Q: What surface does the binder cover? The target is an outer membrane protein beta-barrel domain-containing protein from Pseudomonadales.

Target sequence: MMLRTLLGASLLALSLSTVAETRQGVQFDHGFFSAGYDWIDVEGADFDGTVAAEIGARWTLNDLLLLEAGLSGIFDSQTDTLEDNTGSYQLSINSWDFLLGIQYRHWFAEQLAGYVRLGALVYNMEIELDEAFYDLKPAGSDSASDNGFGFYGAVGVTYQLNPGWSMSSELLFKRRLDFLGDSSKPFDVDSTGFSIGLRHSF

Starting binder, a helical minibinder of 82 residues: REKRERIEERVDELKEELAEEMEKEREELGDNADEIIEALEGDGPTVLQVSKILEEAKKNGKINEKQYKKFRKIIINFLLNP

Folding the sequences together gives this model.
């Protein structure tokens, strides 16, 4: 399953790059990878920050705008274990997001640019609930998952290390719409993250 | 802390939602629906007590696995968005 998904995403990225290279005025700019820390915000629970990562590619549309596509993951964000006189529980979240959008990049100096990212995302998010009861022996574990749409925005800076590599620092916001949309009360799941990344141009 | 208090303040709404969903399953559950709904009303106001009642119902064969997962999804949704 995971290998097929990674191969599928890789083939899609290669296909998009090939199409962009044949269009006049749209050129491949760089591939990128980033990693950092993400904080999920929901009404009912306090999730600890957790590791997040993103990989993708960007294509120049003009001097200021780039098209971008990326695959992002948030891995095992957890609450503290919460207890009462009946037992305890803990929630865990993970998410895979496919991001498609644009970047506006402005060079302040030869090696320093600021940028803004805006776009849409498609998510697959899974929540796991783990429970233990003091006077009912089996510990419980169950999960719920959903797919949906959302949007993202980011701001960051990039520093050109040499002709082929640049380093970025970024704040990223995501809003995932209608999680558990087939349940009685779907809701939005927001997250804020900070990351450091690398960009590689050809 | 504030989110935990919000959860505890709204547990009665969770109990009502579960009871409504069990009523929709009345034809399959029969008298089991009444028994589970009565247990939900008799307990104190904690999510873990609600979850324990569902676990006992599953173990006693009063709800099947499909029904259990449906009701658990309502609890998960409530814990995230009370």
């Amino acid at each position: 399953m995971m290998l097929r998904t990674l191969l599928g995403a890789s083939l899609l990225a290669l296909s998009l790059s090939t199409v962009a290279e044949t269009r006049q005025g749209v050129q491949f700019d760089h591939g990128f990878f980033s990693a950092g820390y993400d904080w999920i915000d929901v009404e009912g629970a306090d999730f600890d920050g957790t590791v997040a990562a993103e990989i993708g590619a960007r294509w120049t549309l003009n001097d200021l705008l780039l098209l971008e596509a990326g695959l992002s993951g948030i891995f095992d964000s957890q609450t503290d274990t919460l207890e009462d006189n009946t037992g305890s529980y803990q929630l865990s979240i993970n998410s895979w997001d496919f991001l498609l959008g644009i970047q506006y990049r402005h060079w302040f100096a030869e090696q320093l640019a600021g940028y803004v990212r805006l776009g849409a995302l498609v998510y697959n998010m899974e929540i796991e609930l783990d429970e233990a009861f003091y006077d009912l022996k089996p510990a419980g574990s169950d999960s719920a998952s959903d797919n949906g749409f959302g949007f993202y925005g980011a701001v960051g800076v990039t520093y050109q290390l040499n002709p082929g590599w640049s380093m970025s620092s970024e704040l990223l916001f995501k809003r995932r719409l209608d999680f558990l949309g087939d349940s009685s009360k779907p809701f939005d799941v927001d997250s804020t993250g900070f990351s450091i990344g690398l960009r590689h141009s050809f | 802390r504030e989110k935990r208090e919000r959860i505890e303040e709204r547990v009665d709404e969770l109990k009502e939602e579960l009871a409504e969903e069990m009523e929709k399953e009345r034809e399959e559950l029969g008298d089991n629906a009444d028994e589970i709904i009565e247990a939900l009303e008799g307990d104190g106001p904690t999510v873990l007590q609600v979850s324990k009642i569902l676990e006992e119902a599953k173990k006693n064969g009063k709800i099947n696995e499909k029904q259990y997962k449906k009701f658990r999804k309502i609890i998960i949704n409530f814990l995230l968005n009370p």

A: It covers several loops and the strands beside them. The target offers an acidic stretch from D41 to D46, a loop region around D84 and F133, and a hydrophobic patch including Y89, L91, I127, L129 and F187, edged by E131 and D142. The structures and binding outcomes here are all computed predictions, with no experiments behind them. Mutations always refer to the binder, and each mutant is compared with the current lead, initially the starting design.

Q: Would K3E, E56K, N77L and P82Y together hurt the binder's grip?

A: Yes, predicted binding is far weaker, and no reliable pose emerges. In the lead, K3 forms salt bridges with target D41 and D46, which glutamate would probably repel. Leucine also cannot make N77's side-chain hydrogen bonds. The blame cannot be assigned to one mutation.

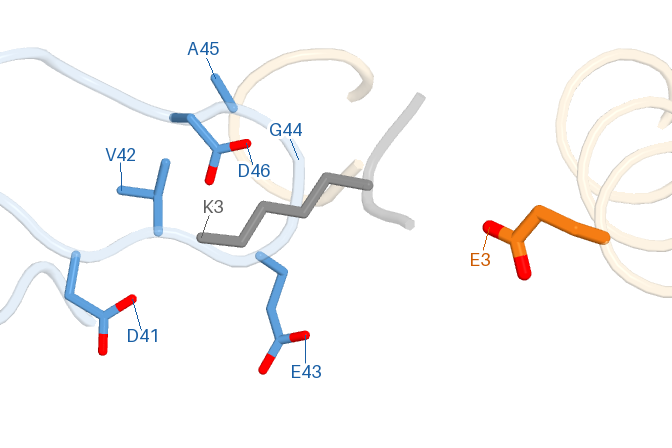
K3E laid onto the lead's pose near target D41 to D46, with the old side chain gray, the new one orange and target residues blue. Each close-up shows one of several predicted models, with close polar atoms joined by dashes; some don't hold up in repeat predictions, and the text doesn't count them.

Q: Assess whether R72N, K73R, L79F and P82L damage binding.

A: They do; predicted binding suffers badly, and the binder's placement is uncertain. Asparagine lacks the charge that pairs R72 with target E131, and a rigid phenylalanine may not fit where L79 meets target Y89, L91 and L129.

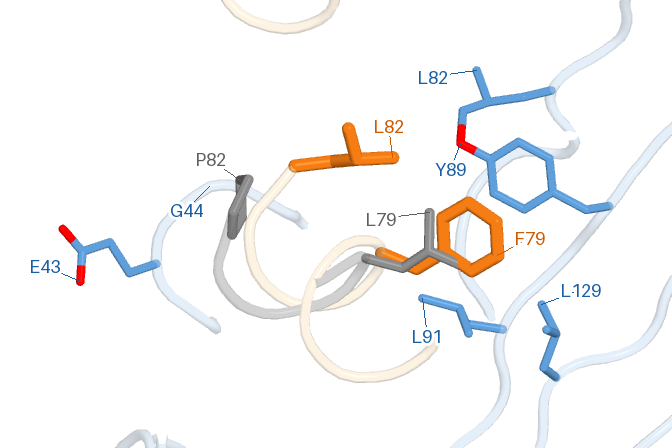
L79F and P82L with target E43, G44, Y89, L91 and L129.

Q: Tighter or looser after L48K, K69R, N77Q and N81R?

A: Much looser, the prediction says, with no dependable pose. L48 nestles among target D84, T86, Y89 and F133, where partly burying a lysine could be costly. Glutamine's extra length might also upset N77's hydrogen bonds.

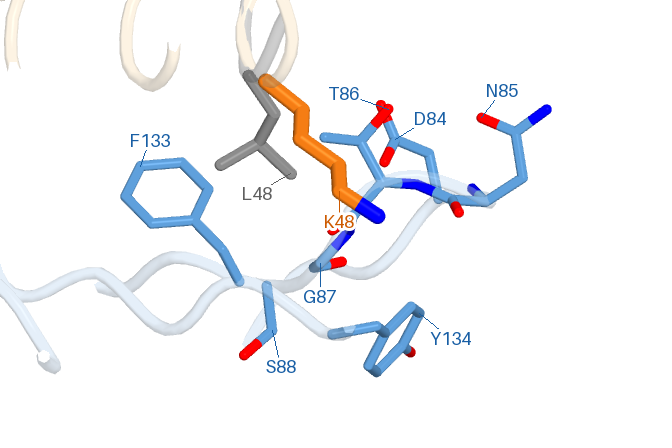
L48K laid onto the lead's pose among target D84 to S88 and F133.

Q: Would the K3R, Q49N, K52H, K59H mutant weaken the grip?

A: Yes, sharply, as modelled. R3 keeps the salt bridge to target D46 but loses those links K3 has to D41 and the V42 backbone. H52 gives up the bridge to target D135, while N49 gains a hydrogen bond to T86. Positive charge alone may not suffice at position 3, though that change is not isolated.

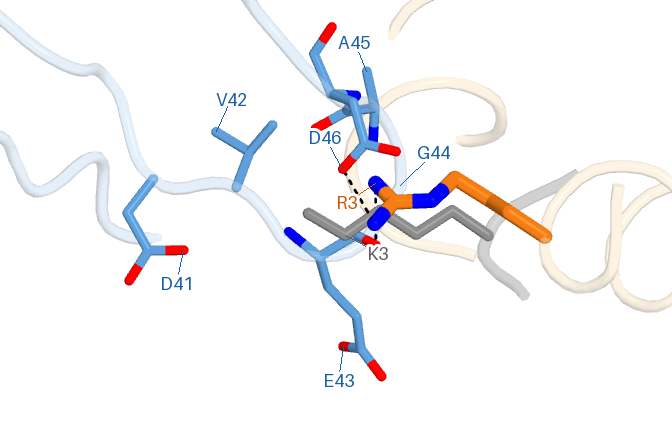
K3R beside target D41 to D46.

Q: Assess whether K3M, K59G, I75D and N81M harm binding.

A: They do; expected binding falls steeply, and no pose is trustworthy. Methionine has roughly lysine's shape without the charge for target D41 and D46. I75D also puts an acid near hydrophobic target L129, so there is more than one suspect.

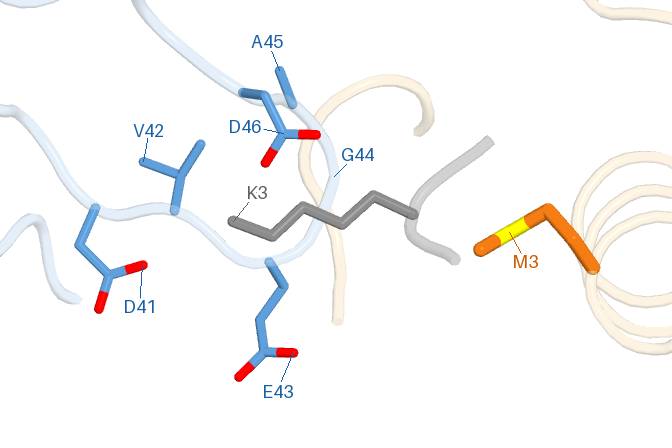
K3M laid onto the lead's pose beside target D41 to D46.

Q: Tighter or looser with N77Y and N81Y?

A: Looser, by prediction. Y77 still lies against target L180, K185 and F187 but loses the hydrogen bond to S183. Y81 adds contact with target E43 and K185, while binder P82 leaves E43. The added aromatic surface apparently does not repay the disturbed fit.

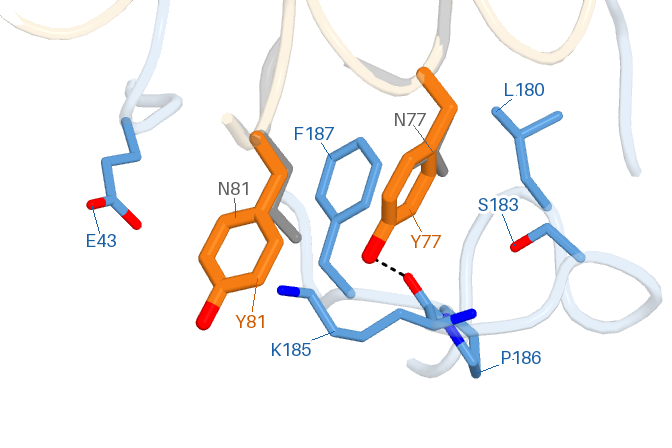
N77Y and N81Y with target E43, L180, S183, K185 and F187.

Q: Would K3F, I76L, L80I and N81W hurt the grip?

A: Yes, predicted binding is far worse, without a convincing pose. F3 cannot form salt bridges. I76 and L80 both rest on target I127, and swapping their branching could spoil that packing even though both stay hydrophobic.

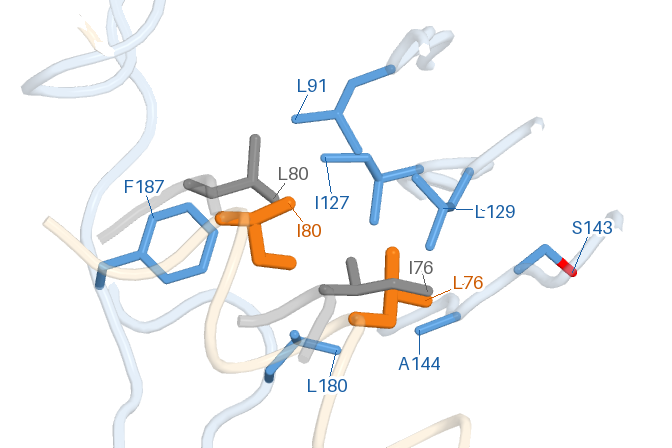
L80I and I76L with target I127, L129, A144 and F187.

Q: Assess whether L48Q alone damages binding.

A: It does; computed binding suffers. Glutamine gains hydrogen bonds to target D84 and the G87 backbone but loses contact with S88, E131 and F133. This site seems to value leucine's nonpolar packing above extra polar bonds.

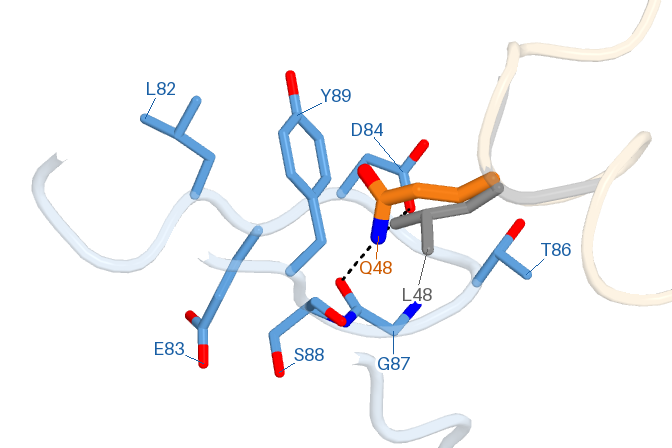
L48Q with target D84, T86, G87, S88 and Y89.

Q: Tighter or looser after K59I, R72T, N77E and P82N?

A: Far looser in the model. T72 loses the salt bridge to target E131. E77 merely touches target S183, giving up N77's hydrogen bonds and its packing on L180, K185 and F187. Binder K3 also loses part of its hold on the acidic loop, so the damage looks widespread.

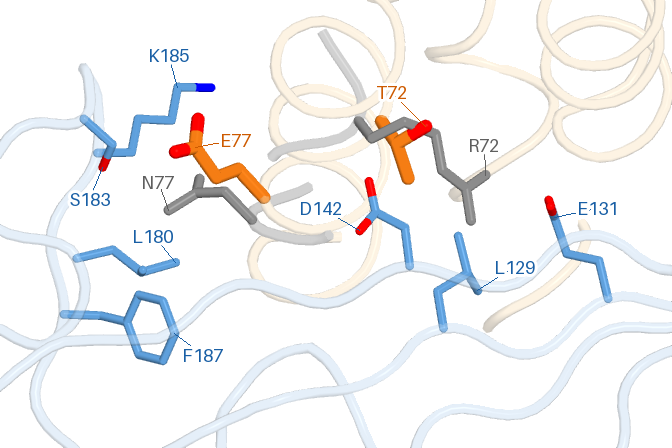
N77E and R72T with target E131, D142, S183, K185 and F187.

Q: Would T46G with N81F loosen the grip?

A: Yes, greatly, according to the prediction, which finds no settled pose. Glycine removes T46's hydrogen bond to target D84 and may make the binder's loop floppier. F81 adds bulk beside target F187. Either could be responsible.

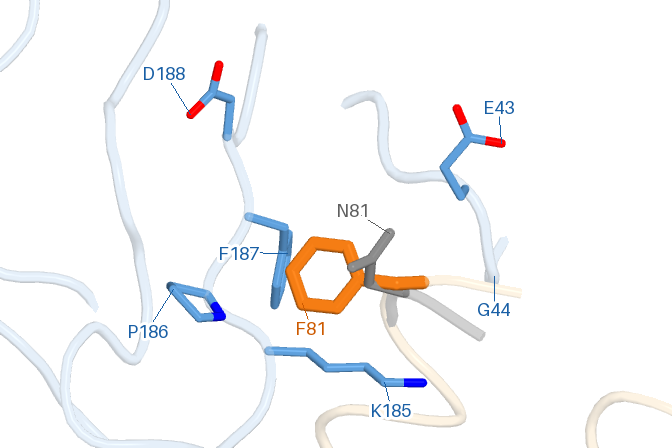
N81F laid onto the lead's pose near target E43, K185 and F187.

Q: Assess whether R72K damages binding.

A: It doesn't; predicted binding improves, and this mutant becomes the current lead. Arginine touches target L129 and pairs with E131, whereas lysine pairs with both E131 and D142. Binder Y68 also gains a hydrogen bond to D142. The smaller charged group plausibly fits better between these acids.

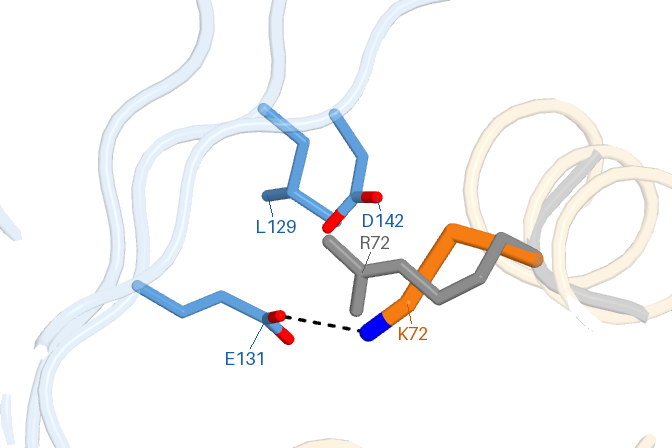
R72K with target L129, E131 and D142.

Q: Tighter or looser after Q49S?

A: Neither, really, as computed. In the current lead, Q49 only grazes target T86, and serine does the same, so little seems at stake. The lead is unchanged.

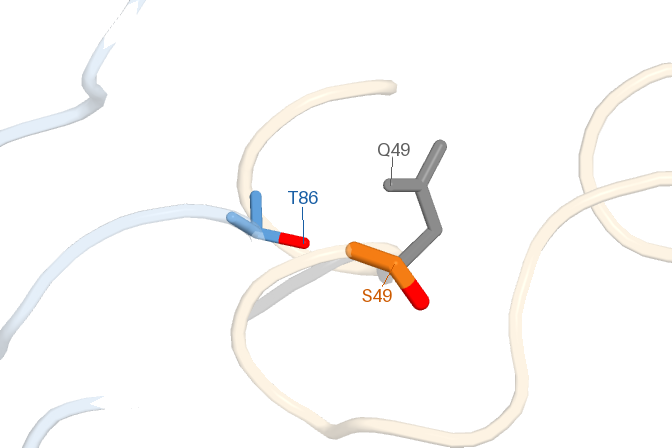
Q49S beside target T86.

Q: Would R4H hurt the grip?

A: No, predicted binding holds steady. A hydrogen bond to the backbone of target E83 gives way to one with Y89, plus packing on L82 and Y89. The trade looks even, and R4 stays.

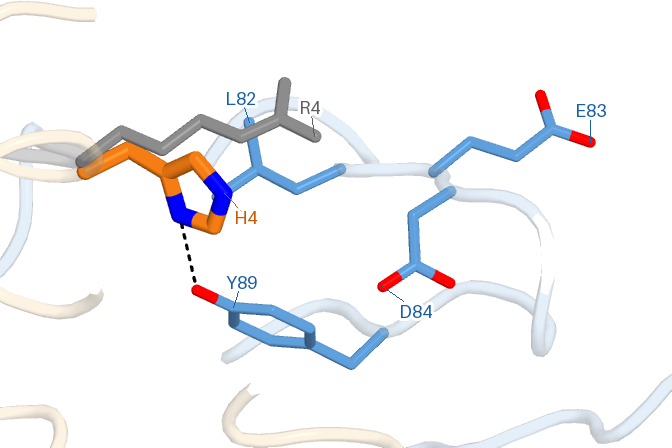
R4H with target L82, E83, D84 and Y89.

Q: Assess whether K59L, L79Y, L80W and P82G damage binding.

A: They do; modelled binding suffers heavily. Y79 gains a hydrogen bond to target E131, and W80 reaches more hydrophobic residues, but L80's backbone hydrogen bonds to target E43 and G44 vanish. Binder K3 loses target D41, and L59 loses the bond to the K137 backbone. The large rings may be pushing the acidic loop away.

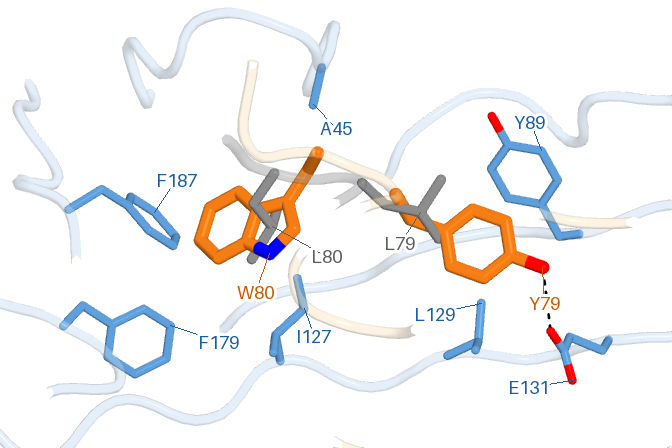
L80W and L79Y with target Y89, I127, L129, E131, F179 and F187.

Q: Tighter or looser with I7V, Q49S, E56Q and L79M?

A: Tighter, by prediction, and all four carry forward in the new lead. M79 keeps leucine's contacts with target Y89, L91 and L129, perhaps fitting them more flexibly. V7 settles against target G44, binder V47 now touches Y89, and Q56 removes a negative charge near an acidic surface. Q49S is neutral on its own, but no single mutation can claim the gain.

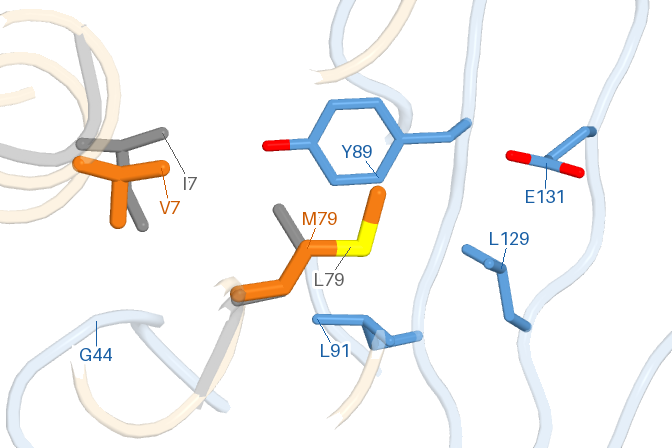
L79M and I7V with target G44, Y89, L91 and L129.

Q: Would R6K weaken the grip?

A: No, binding is expected to stay about level. Lysine loses arginine's salt bridge and only brushes target E43, suggesting that this bridge contributes little. The lead keeps R6.

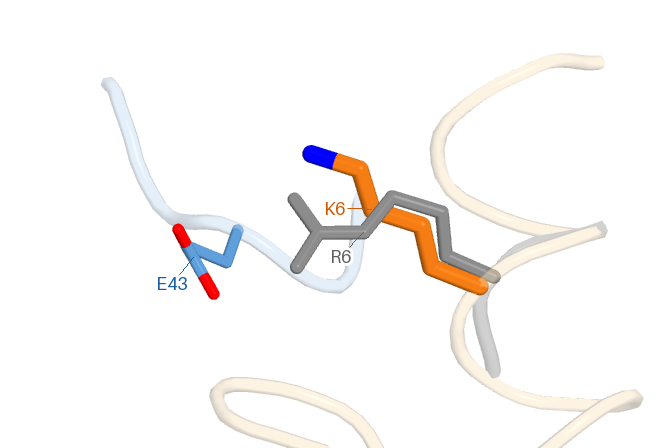
R6K beside target E43.

Q: Assess whether R1S and E55S harm binding.

A: They don't; computed binding improves, and both join the current lead. E55 sits close to target E131 and D142, and serine removes that likely repulsion while still touching F133. S1 hydrogen-bonds to target D46, which R1 hardly reaches. Either or both could account for the gain.

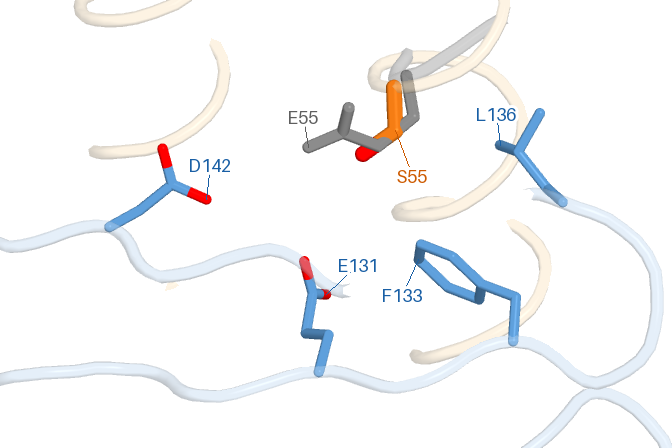
E55S with target E131, F133, L136 and D142.

Q: Tighter or looser after K52W?

A: Neither, in the prediction. Tryptophan keeps the packing on target T86, F133 and L136 but loses the salt bridge to D135, while binder K72 regains a bridge to D142 that the lead lacks. These shifts may cancel, and K52 stays.

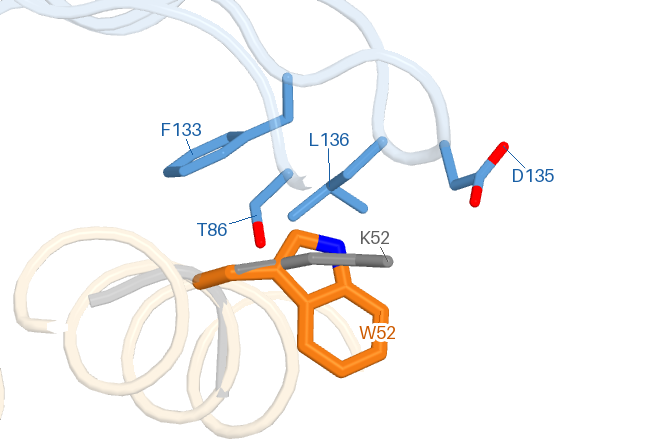
K52W with target T86, F133, D135 and L136.

Q: Which design comes out best overall?

A: The one carrying R1S, I7V, Q49S, E55S, E56Q, R72K and L79M. Its predicted binding is far better than the starting design's, and its interface is modelled with confidence.

Final binder: SEKRERVEERVDELKEELAEEMEKEREELGDNADEIIEALEGDGPTVLSVSKILSQAKKNGKINEKQYKKFKKIIINFMLNP

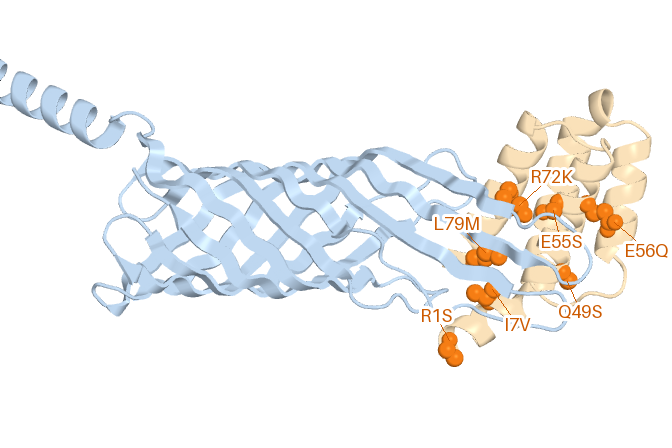
The whole final complex, with the target pale blue, the binder pale orange and side chains that differ from the start as orange spheres.

Q: What does this target want from a binder?

A: The predictions favor well-placed lysines facing its acids: K3 at target D41 and D46, and K72 at E131 and D142. They favor nonaromatic hydrophobic side chains at the center, with L48 by target Y89 and F133, and I76, M79 and L80 across the patch from Y89 to F187. Small polar residues suit the edges, with T46 bonding to target D84, N77 to S183 and K185, and serines at positions 1 and 55. The preferences at 48 and 72 rest on single mutations, while the others are inferred from combinations. Binder positions 4, 6, 49 and 52 tolerate the single changes examined.

The predictions argue against a polar residue at 48, an acid facing target E131 and D142, and bulky rings at positions 77 to 81. Extra contacts appear to be a poor bargain when they disturb the binder's hold on the acidic loop.